The target is a YhcH/YjgK/YiaL family protein.

Target sequence: MIVDRIENEHLYKAVSPRIAKALELLGSKDIGEKAEGKHEVETSKLYFLVQNYTTKPRSNGLFEAHKKYLDIQFVVDGEESIFVEHISKLKESKAYNEKDEAALYDQPSSFSEIRMSKGMFCILFPEDGHGPCRTMISECKVHKIVFKVAID

Starting binder sequence: RAEELAEALSDPMLAEFVLNRADEAAEELGYTGDSSVSVTRGPDGITVTYRVTRRASNGTRTRTVTIELNETREEFAEMLETGELDDLFRERLQ

Predicted starting complex, target first:
């Protein structure tokens, strides 16, 4: 996983061309003005979701992982914690479902906590099992952008 | 199974799963425009609103379809597990 501020996006351009494109778009001045929902950048290869929600309790959630796409999660406004653990250390709760593009896992007793706030991004690869949307300090509204970047 | 999914679903996870199913149905039926989903909690359940735009083949007319579902979290989880949600979107987007 990669965690940084959008001001440092230039450090990650060599990771892949699609990641570079996603980070470029996240750094644009009007990214926060995109309407809620799905936005295609390259059909089936690169798209992003604009989401608005209230953070959930830190306990007893599930972790998720994806196979065909990696996530770039970016906080436009608000704050949340993303819990992360390698899928090899997670107990599967629901097998990968192609329509959901996700497998689900029990929340482990030990994990890394990534404290996300305005202007931060987190890149989550397929082996980064994660529990996003967790309350960091207190329940709060979050404006988030999630890029889905095809791995092929 | 459905009960486990119902407990796991956050609003953004539910929105993403619903959006994926609805978009697949919309694409099959010729919708090419942007789509969105929103999730609102209410006293009697969760309201999920899906919007998608279709441009007519002659290029001069657009059509926006709005589908609103009001179900409990458990009902949404069951619809995801059974494929009923997929069928509902195919029907509503006709």
């Amino acid at each position: 996983m990669i965690v940084d501020r959008i001001e440092n996006e230039h450090l990650y351009k060599a990771v892949s061309p699609r990641i570079a494109k996603a980070l470029e778009l996240l750094g644009s001045k009007d990214i926060g003005e995109k309407a809620e929902g799905k936005h295609e950048v390259e059909t089936s290869k690169l798209y992003f979701l604009v989401q608005n929600y209230t953070t959930k309790p830190r306990s007893n959630g599930l972790f998720e992982a994806h196979k065909k796409y990696l996530d770039i999660q970016f906080v436009v406004d608000g704050e949340e914690s993303i819990f992360v653990e390698h899928i090899s250390k997670l107990k599967e709760s629901k097998a990968y479902n192609e329509k959901d593009e996700a497998a689900l896992y029990d929340q482990p007793s030990s994990f890394s906590e990534i404290r996300m706030s305005k202007g931060m991004f987190c890149i989550l690869f397929p082996e980064d099992g994660h529990g996003p949307c967790r309350t960091m300090i207190s329940e709060c509204k979050v404006h988030k952008i999630v890029f889905k970047v095809a791995i092929d | 199974r459905a009960e486990e999914l119902a407990e796991a679903l956050s609003d953004p996870m539910l929105a993403e799963f619903v959006l994926n199913r609805a978009d697949e149905a919309a694409e099959e039926l010729g919708y090419t425009g942007d789509s969105s989903v929103s999730v609102t909690r209410g006293p009697d359940g969760i309201t999920v609103t899906y919007r998608v735009t279709r441009r007519a083949s002659n290029g001069t007319r657009t059509r926006t379809v709005t589908i609103e579902l009001n179900e409990t979290r458990e009902e949404f989880a069951e619809m995801l597990e059974t494929g009923e949600l997929d069928d509902l979107f195919r029907e509503r987007l006709q």

All structures and binding outcomes here come from computational prediction, not measurement.

The first mutant combines E4L, R21I and D86V. Binder E4 has no lasting contact, R21 on helix 1 lies against target K99 and pairs with D100, and D86 on helix 3 pairs with K99. In the modelled complex, the combination is affinity-reducing. L4 finds no partner, I21 only grazes K99 and D100, and V86 rests against K99. Losing these salt bridges, and that from binder E81 to target K94, probably outweighs new contacts from binder L9 and D34. The starting design remains the current lead.

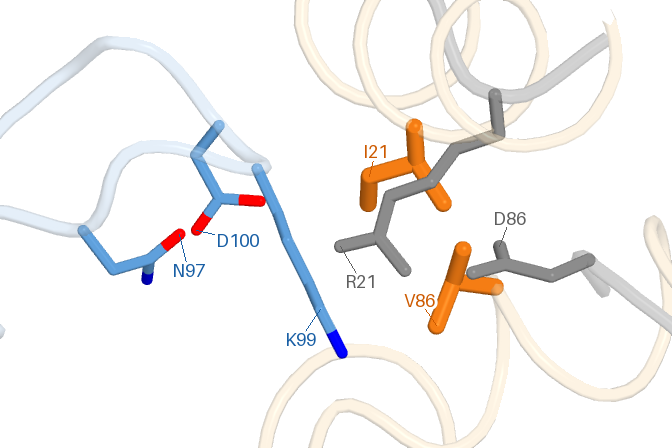
R21I and D86V near target N97, K99 and D100, with old side chains gray, new ones orange and target residues blue. These views use one predicted model apiece and draw its polar contacts as dashes; a bond that most other predictions lack is treated as absent in the text.

Next come L5G, D34E and R41E. Loop residue L5 brushes target K94 and L104, D34 on strand 1 brushes K38 and H39, and R41 makes no stable contact. The target is predicted to be bound better than by the current lead, and all three substitutions carry forward. G5 grazes target L62, E34 and E41 behave like their predecessors, and binder N20 gains a hydrogen bond to the target K99 backbone. That bond may help, but no single substitution can be credited.

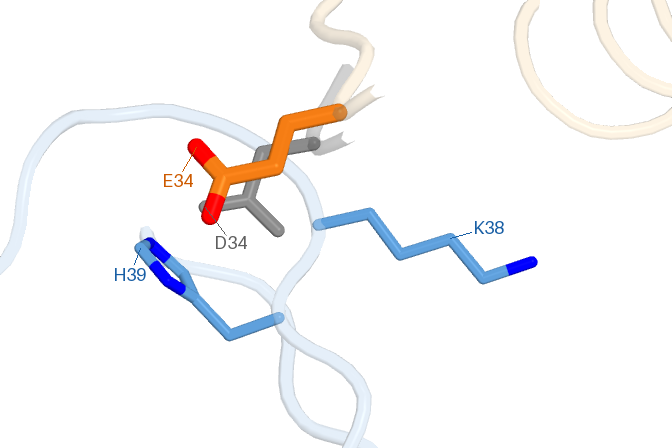
D34E beside target K38 and H39.

S35L, E81D and D86N are tried together. Binder S35 shares a backbone hydrogen bond with target K38, E81 on helix 2 grazes K94, and D86 pairs with K99. The model expects binding to fall sharply. D81 forms a salt bridge with K94, but L35 loses the backbone bond and neutral N86 only skims K99. Either loss could be responsible.

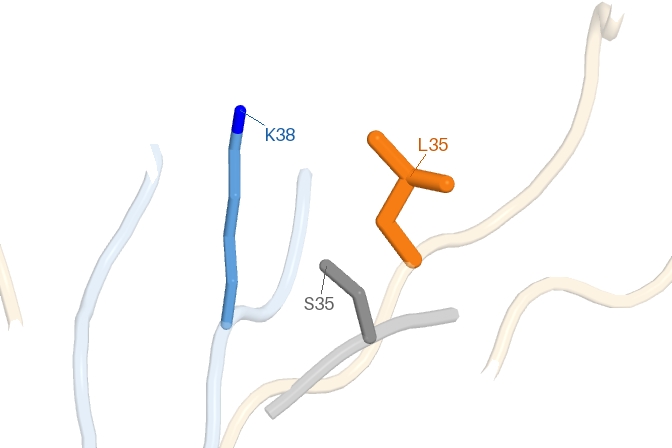
S35L beside target K38.

The next mutant carries P12A, M13E and S36T. On helix 1, P12 sits against target Y53 and C133 and M13 against E64; S36 on strand 1 brushes E36 and G37. Judged against the current lead, its predicted hold is far looser. A12 keeps Y53 but loses C133, E13 pairs with K56 while approaching the like-charged E64, and T36 meets G37. Losing the proline ring's packing is one plausible cause.

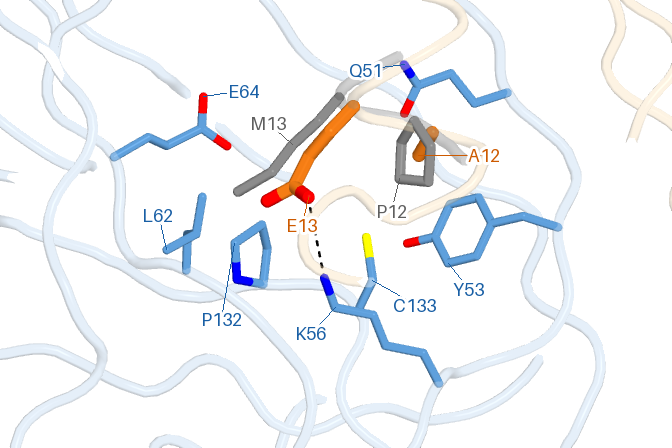
M13E and P12A among target Y53, K56, E64 and C133.

G5Q alters a loop glycine that lightly contacts target L62. The modelled interaction is essentially undisturbed, and the current lead keeps G5. Q5 hydrogen-bonds to target S93, which apparently adds little.

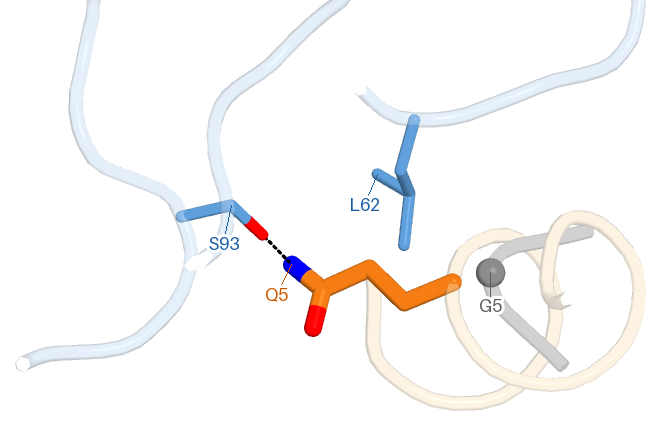
G5Q near target L62 and S93.

A8S, E24V and V37L follow. Binder A8 nestles against target G61 and L62, E24 grazes K99, and V37 grazes E36. The combination is predicted to be affinity-reducing. S8 makes only faint contact, V24 none, and L37 skims E36 and G37, while binder N20 and S35 lose their hydrogen bonds to the target backbone. Polar serine may suit the leucine surface less well than alanine.

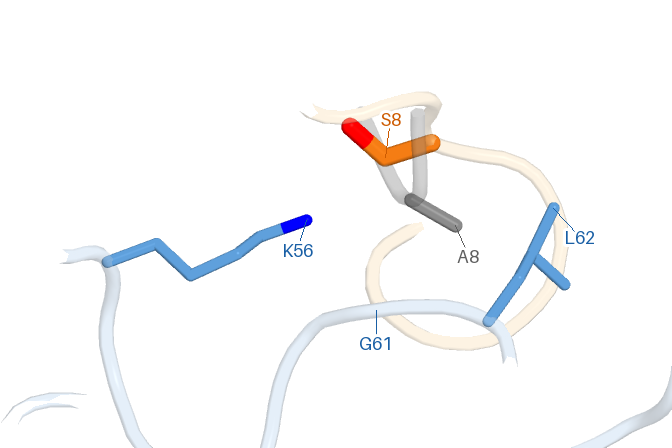
A8S beside target K56, G61 and L62.

R21E reverses the charge of a binder residue that lies along target K99, pairs with D100 and approaches K94. The target is expected to be bound worse than by the current lead. E21 still touches K99 but now faces D100 with a like charge, and the hydrogen bond from binder N20 disappears. This lone substitution suggests that pairing with D100 matters more than matching the nearby lysines.

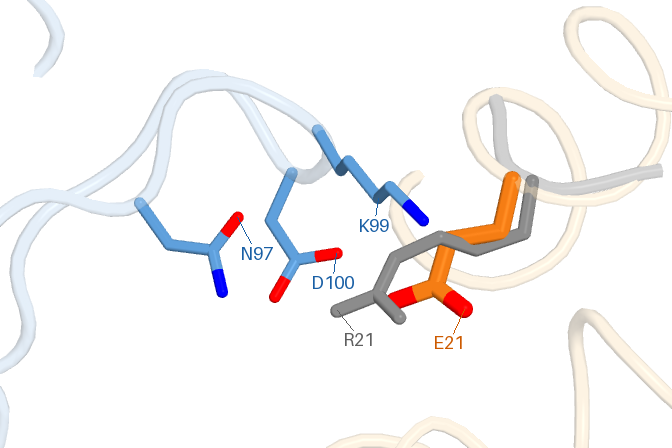
R21E near target N97, K99 and D100.

Another mutant joins M13E, S38H and G42N. Binder M13 lies against target E64, S38 on strand 1 brushes E36, and loop residue G42 has no regular partner. The model expects binding to rise, and this becomes the current lead. The longer H38 hydrogen-bonds to E36, E13 contacts P132 and E64 despite the charge mismatch, and N42 stays unengaged. Binder S10 also settles against target K56. The histidine bond is a plausible contributor; M13E has now appeared in both a loss and a gain, so its own effect is unclear.

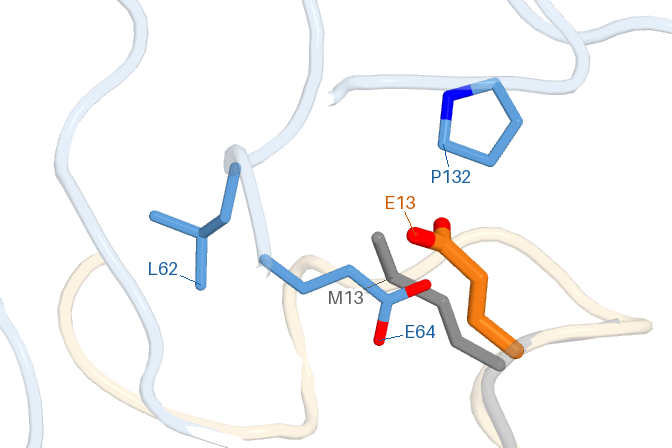
M13E among target L62, E64 and P132.

A8I, L9F and E34M come next. Binder A8 touches target L62 and hydrogen-bonds through its backbone to K56, L9 grazes K56 and L104, and E34 grazes K38 and H39. Against the current lead, the predicted hold is much looser. The binder shifts: I8 and F9 disengage, M34 meets target A35 and H39, and binder S10 and L19 lose their packing. New salt bridges to target K56 do not compensate. The loop may lack room for bulkier side chains.

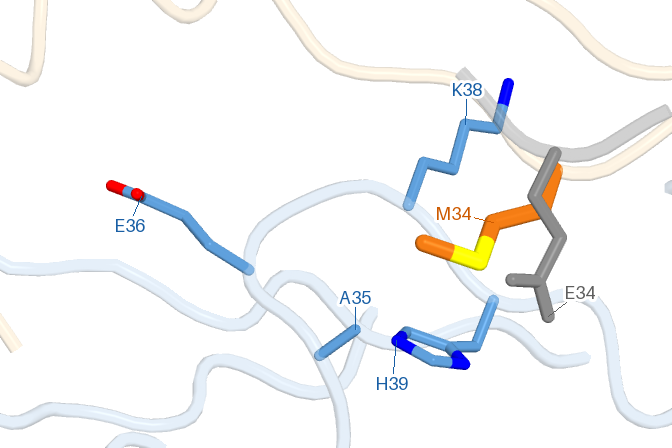
E34M near target A35, E36, K38 and H39.

E68T changes a strand 3 residue with no lasting target contact. The computed interaction is about the same, so E68 stays. T68 is equally unengaged, consistent with a position outside the interface, though binder N20 picks up a hydrogen bond to the target D100 backbone.

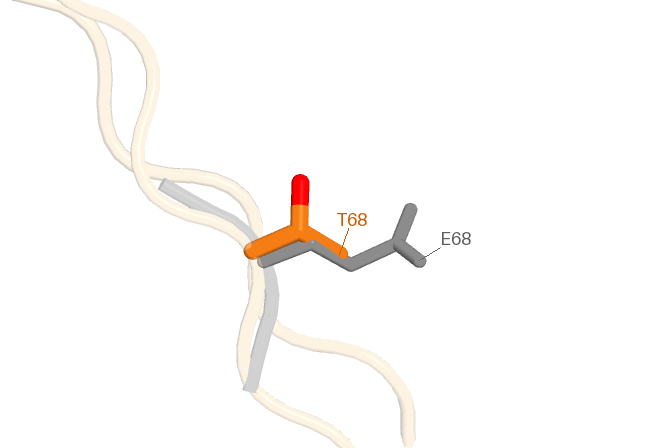
E68T, with no target residue near enough to draw.

R54L changes a strand 2 residue that also lacks a stable target contact. It is predicted to be strongly affinity-reducing. L54 finds no partner either, and binder E24 merely gains contact with target K99. The contacts do not explain the drop; an effect on the binder's fold is possible.

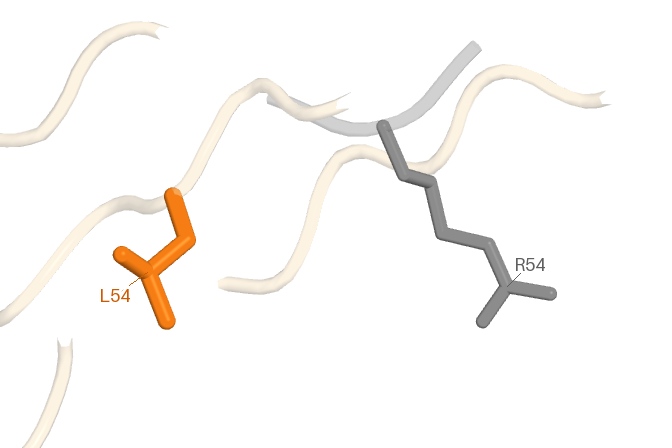
R54L, with the old binder laid onto the new pose and no target residue near enough to draw.

F76L replaces a helix 2 residue that does not consistently touch the target. The target is predicted to be bound better than by the current lead, so L76 is kept. The contacts are unchanged and offer no explanation, though the smaller leucine might alter packing within the binder.

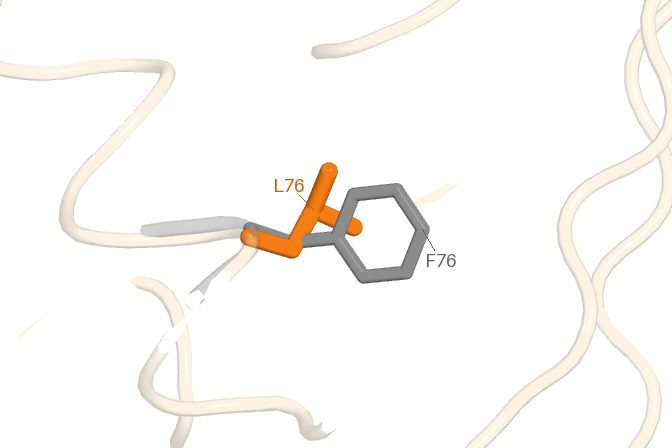
F76L, with no target residue near enough to draw.

R1D, L9V and R21L are combined. Binder R1 has no steady partner, L9 brushes target K56 and L104, and R21 contacts K99 and pairs with D100. The model expects binding to fall steeply. None of the new residues engages, the binder moves, and its E4 and A8 lose backbone hydrogen bonds to target S93 and K56. Removing the arginine probably contributes, in line with R21E.

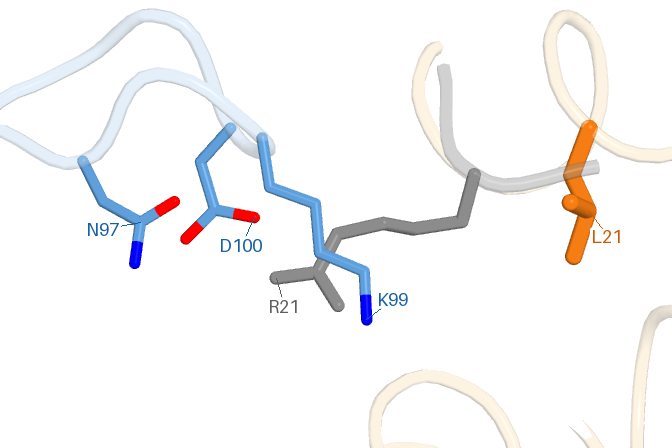
R21L near target N97, K99 and D100.

The following mutant has G5L, E16A and S36T. Binder G5 grazes target L62 and L104, E16 on helix 1 lies against L49 and pairs with K148, and S36 grazes E36 and G37. Its modelled hold is far looser than the current lead's. L5 and T36 touch only lightly, while A16 loses the salt bridge and scarcely reaches L49. Binder P12 and E13 lose packing too. E16A is the likeliest cause, although S36T has also appeared in an earlier large drop.

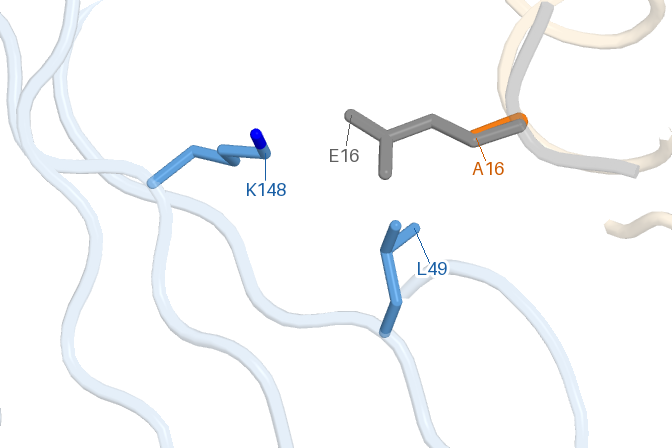
E16A beside target L49 and K148.

S10W, E13R and E16I alter the loop and helix 1. Binder S10 rests against target K56 and C133, E13 against E64 and P132, and E16 against L49 while pairing with K148. The predicted interaction is severely undermined. No reliable binding arrangement emerges, so new contacts cannot be read. Crowding by tryptophan and loss of the K148 partner are both possible causes.

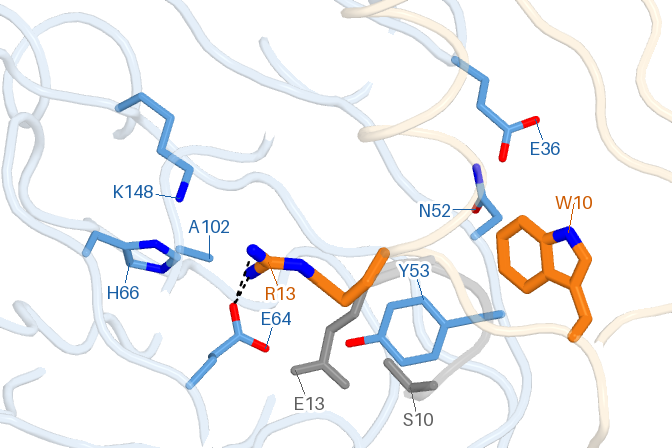
E13R and S10W, with target residues including Y53, E64 and K148.

Next are E13M, N20P and H38S. Binder E13 contacts target E64 and P132, N20 hydrogen-bonds to the D100 backbone, and H38 to E36. Together they are predicted to be strongly affinity-reducing. M13 keeps E64 but not P132, P20 only skims K99, and S38 loses the bond to E36. Besides giving up hydrogen bonds, the mutant places a proline within helix 1, which may distort it.

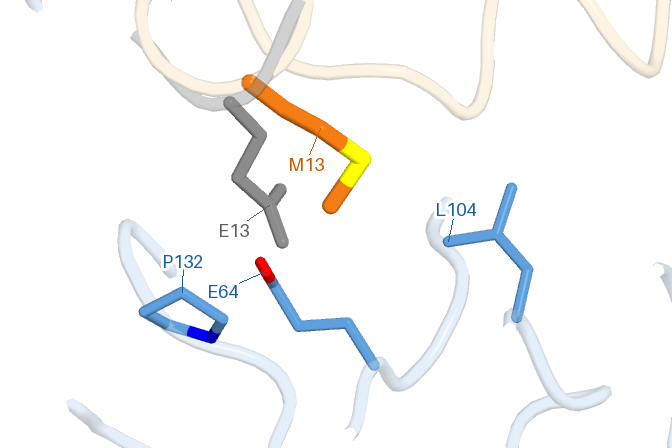
E13M among target E64, L104 and P132.

E3D, F17Y and R21L are tried together. Binder E3 brushes target S93, F17 on helix 1 sits against D100 and A102, and R21 contacts K99 and pairs with D100. The target is expected to be bound far worse than by the current lead. D3 and L21 disengage, Y17 hydrogen-bonds to target E64 in place of its former packing, and binder D86 loses its salt bridge with K99. The binder's grip on this charged target loop seems to give way.

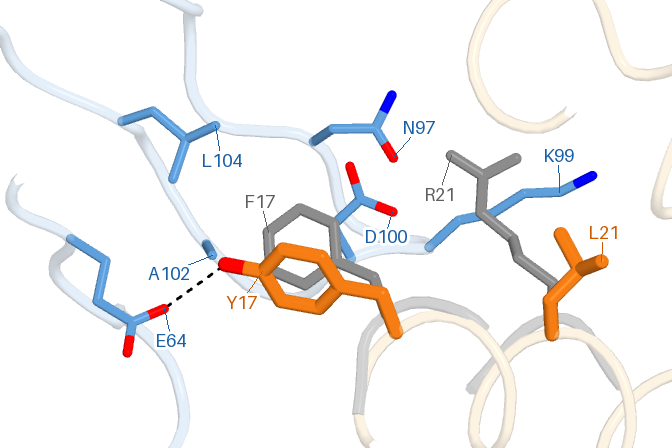
F17Y and R21L near target E64, K99, D100 and A102.

The best design carries L5G, M13E, D34E, S38H, R41E, G42N and F76L. It is predicted to bind far better than the start, with a confidently modelled interface.

Final binder sequence: RAEEGAEALSDPELAEFVLNRADEAAEELGYTGESSVHVTENPDGITVTYRVTRRASNGTRTRTVTIELNETREELAEMLETGELDDLFRERLQ

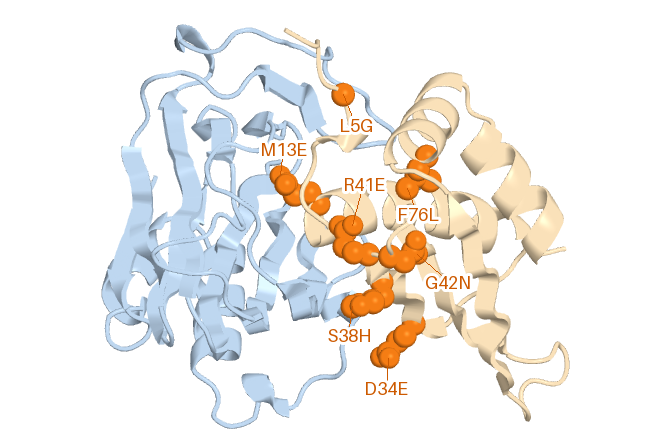
The final complex, target pale blue and binder pale orange, with side chains that differ from the start as orange spheres.

The predictions favor a binder anchored by helix 1, with complementary charges: R21 for target D100, E16 for K148 and D23 for K38, supported from other helices by E81 for K94 and D86 for K99. They also favor P12 against target Y53 and C133, F17 against D100 and A102, and small residues at binder positions 8 and 10 near target K56. Hydrogen bonds from binder S35 to the target K38 backbone, H38 to E36 and N20 to the D100 backbone complete the fit. Only R21 among these is tested alone; the rest are inferred from combined substitutions or contacts.

The predictions argue against trading the salt bridges for hydrophobic or like-charged side chains, enlarging binder residues 8 to 10, and placing proline at position 20. Positions without target contacts also need care: the model favors keeping arginine at binder position 54 and using leucine at 76.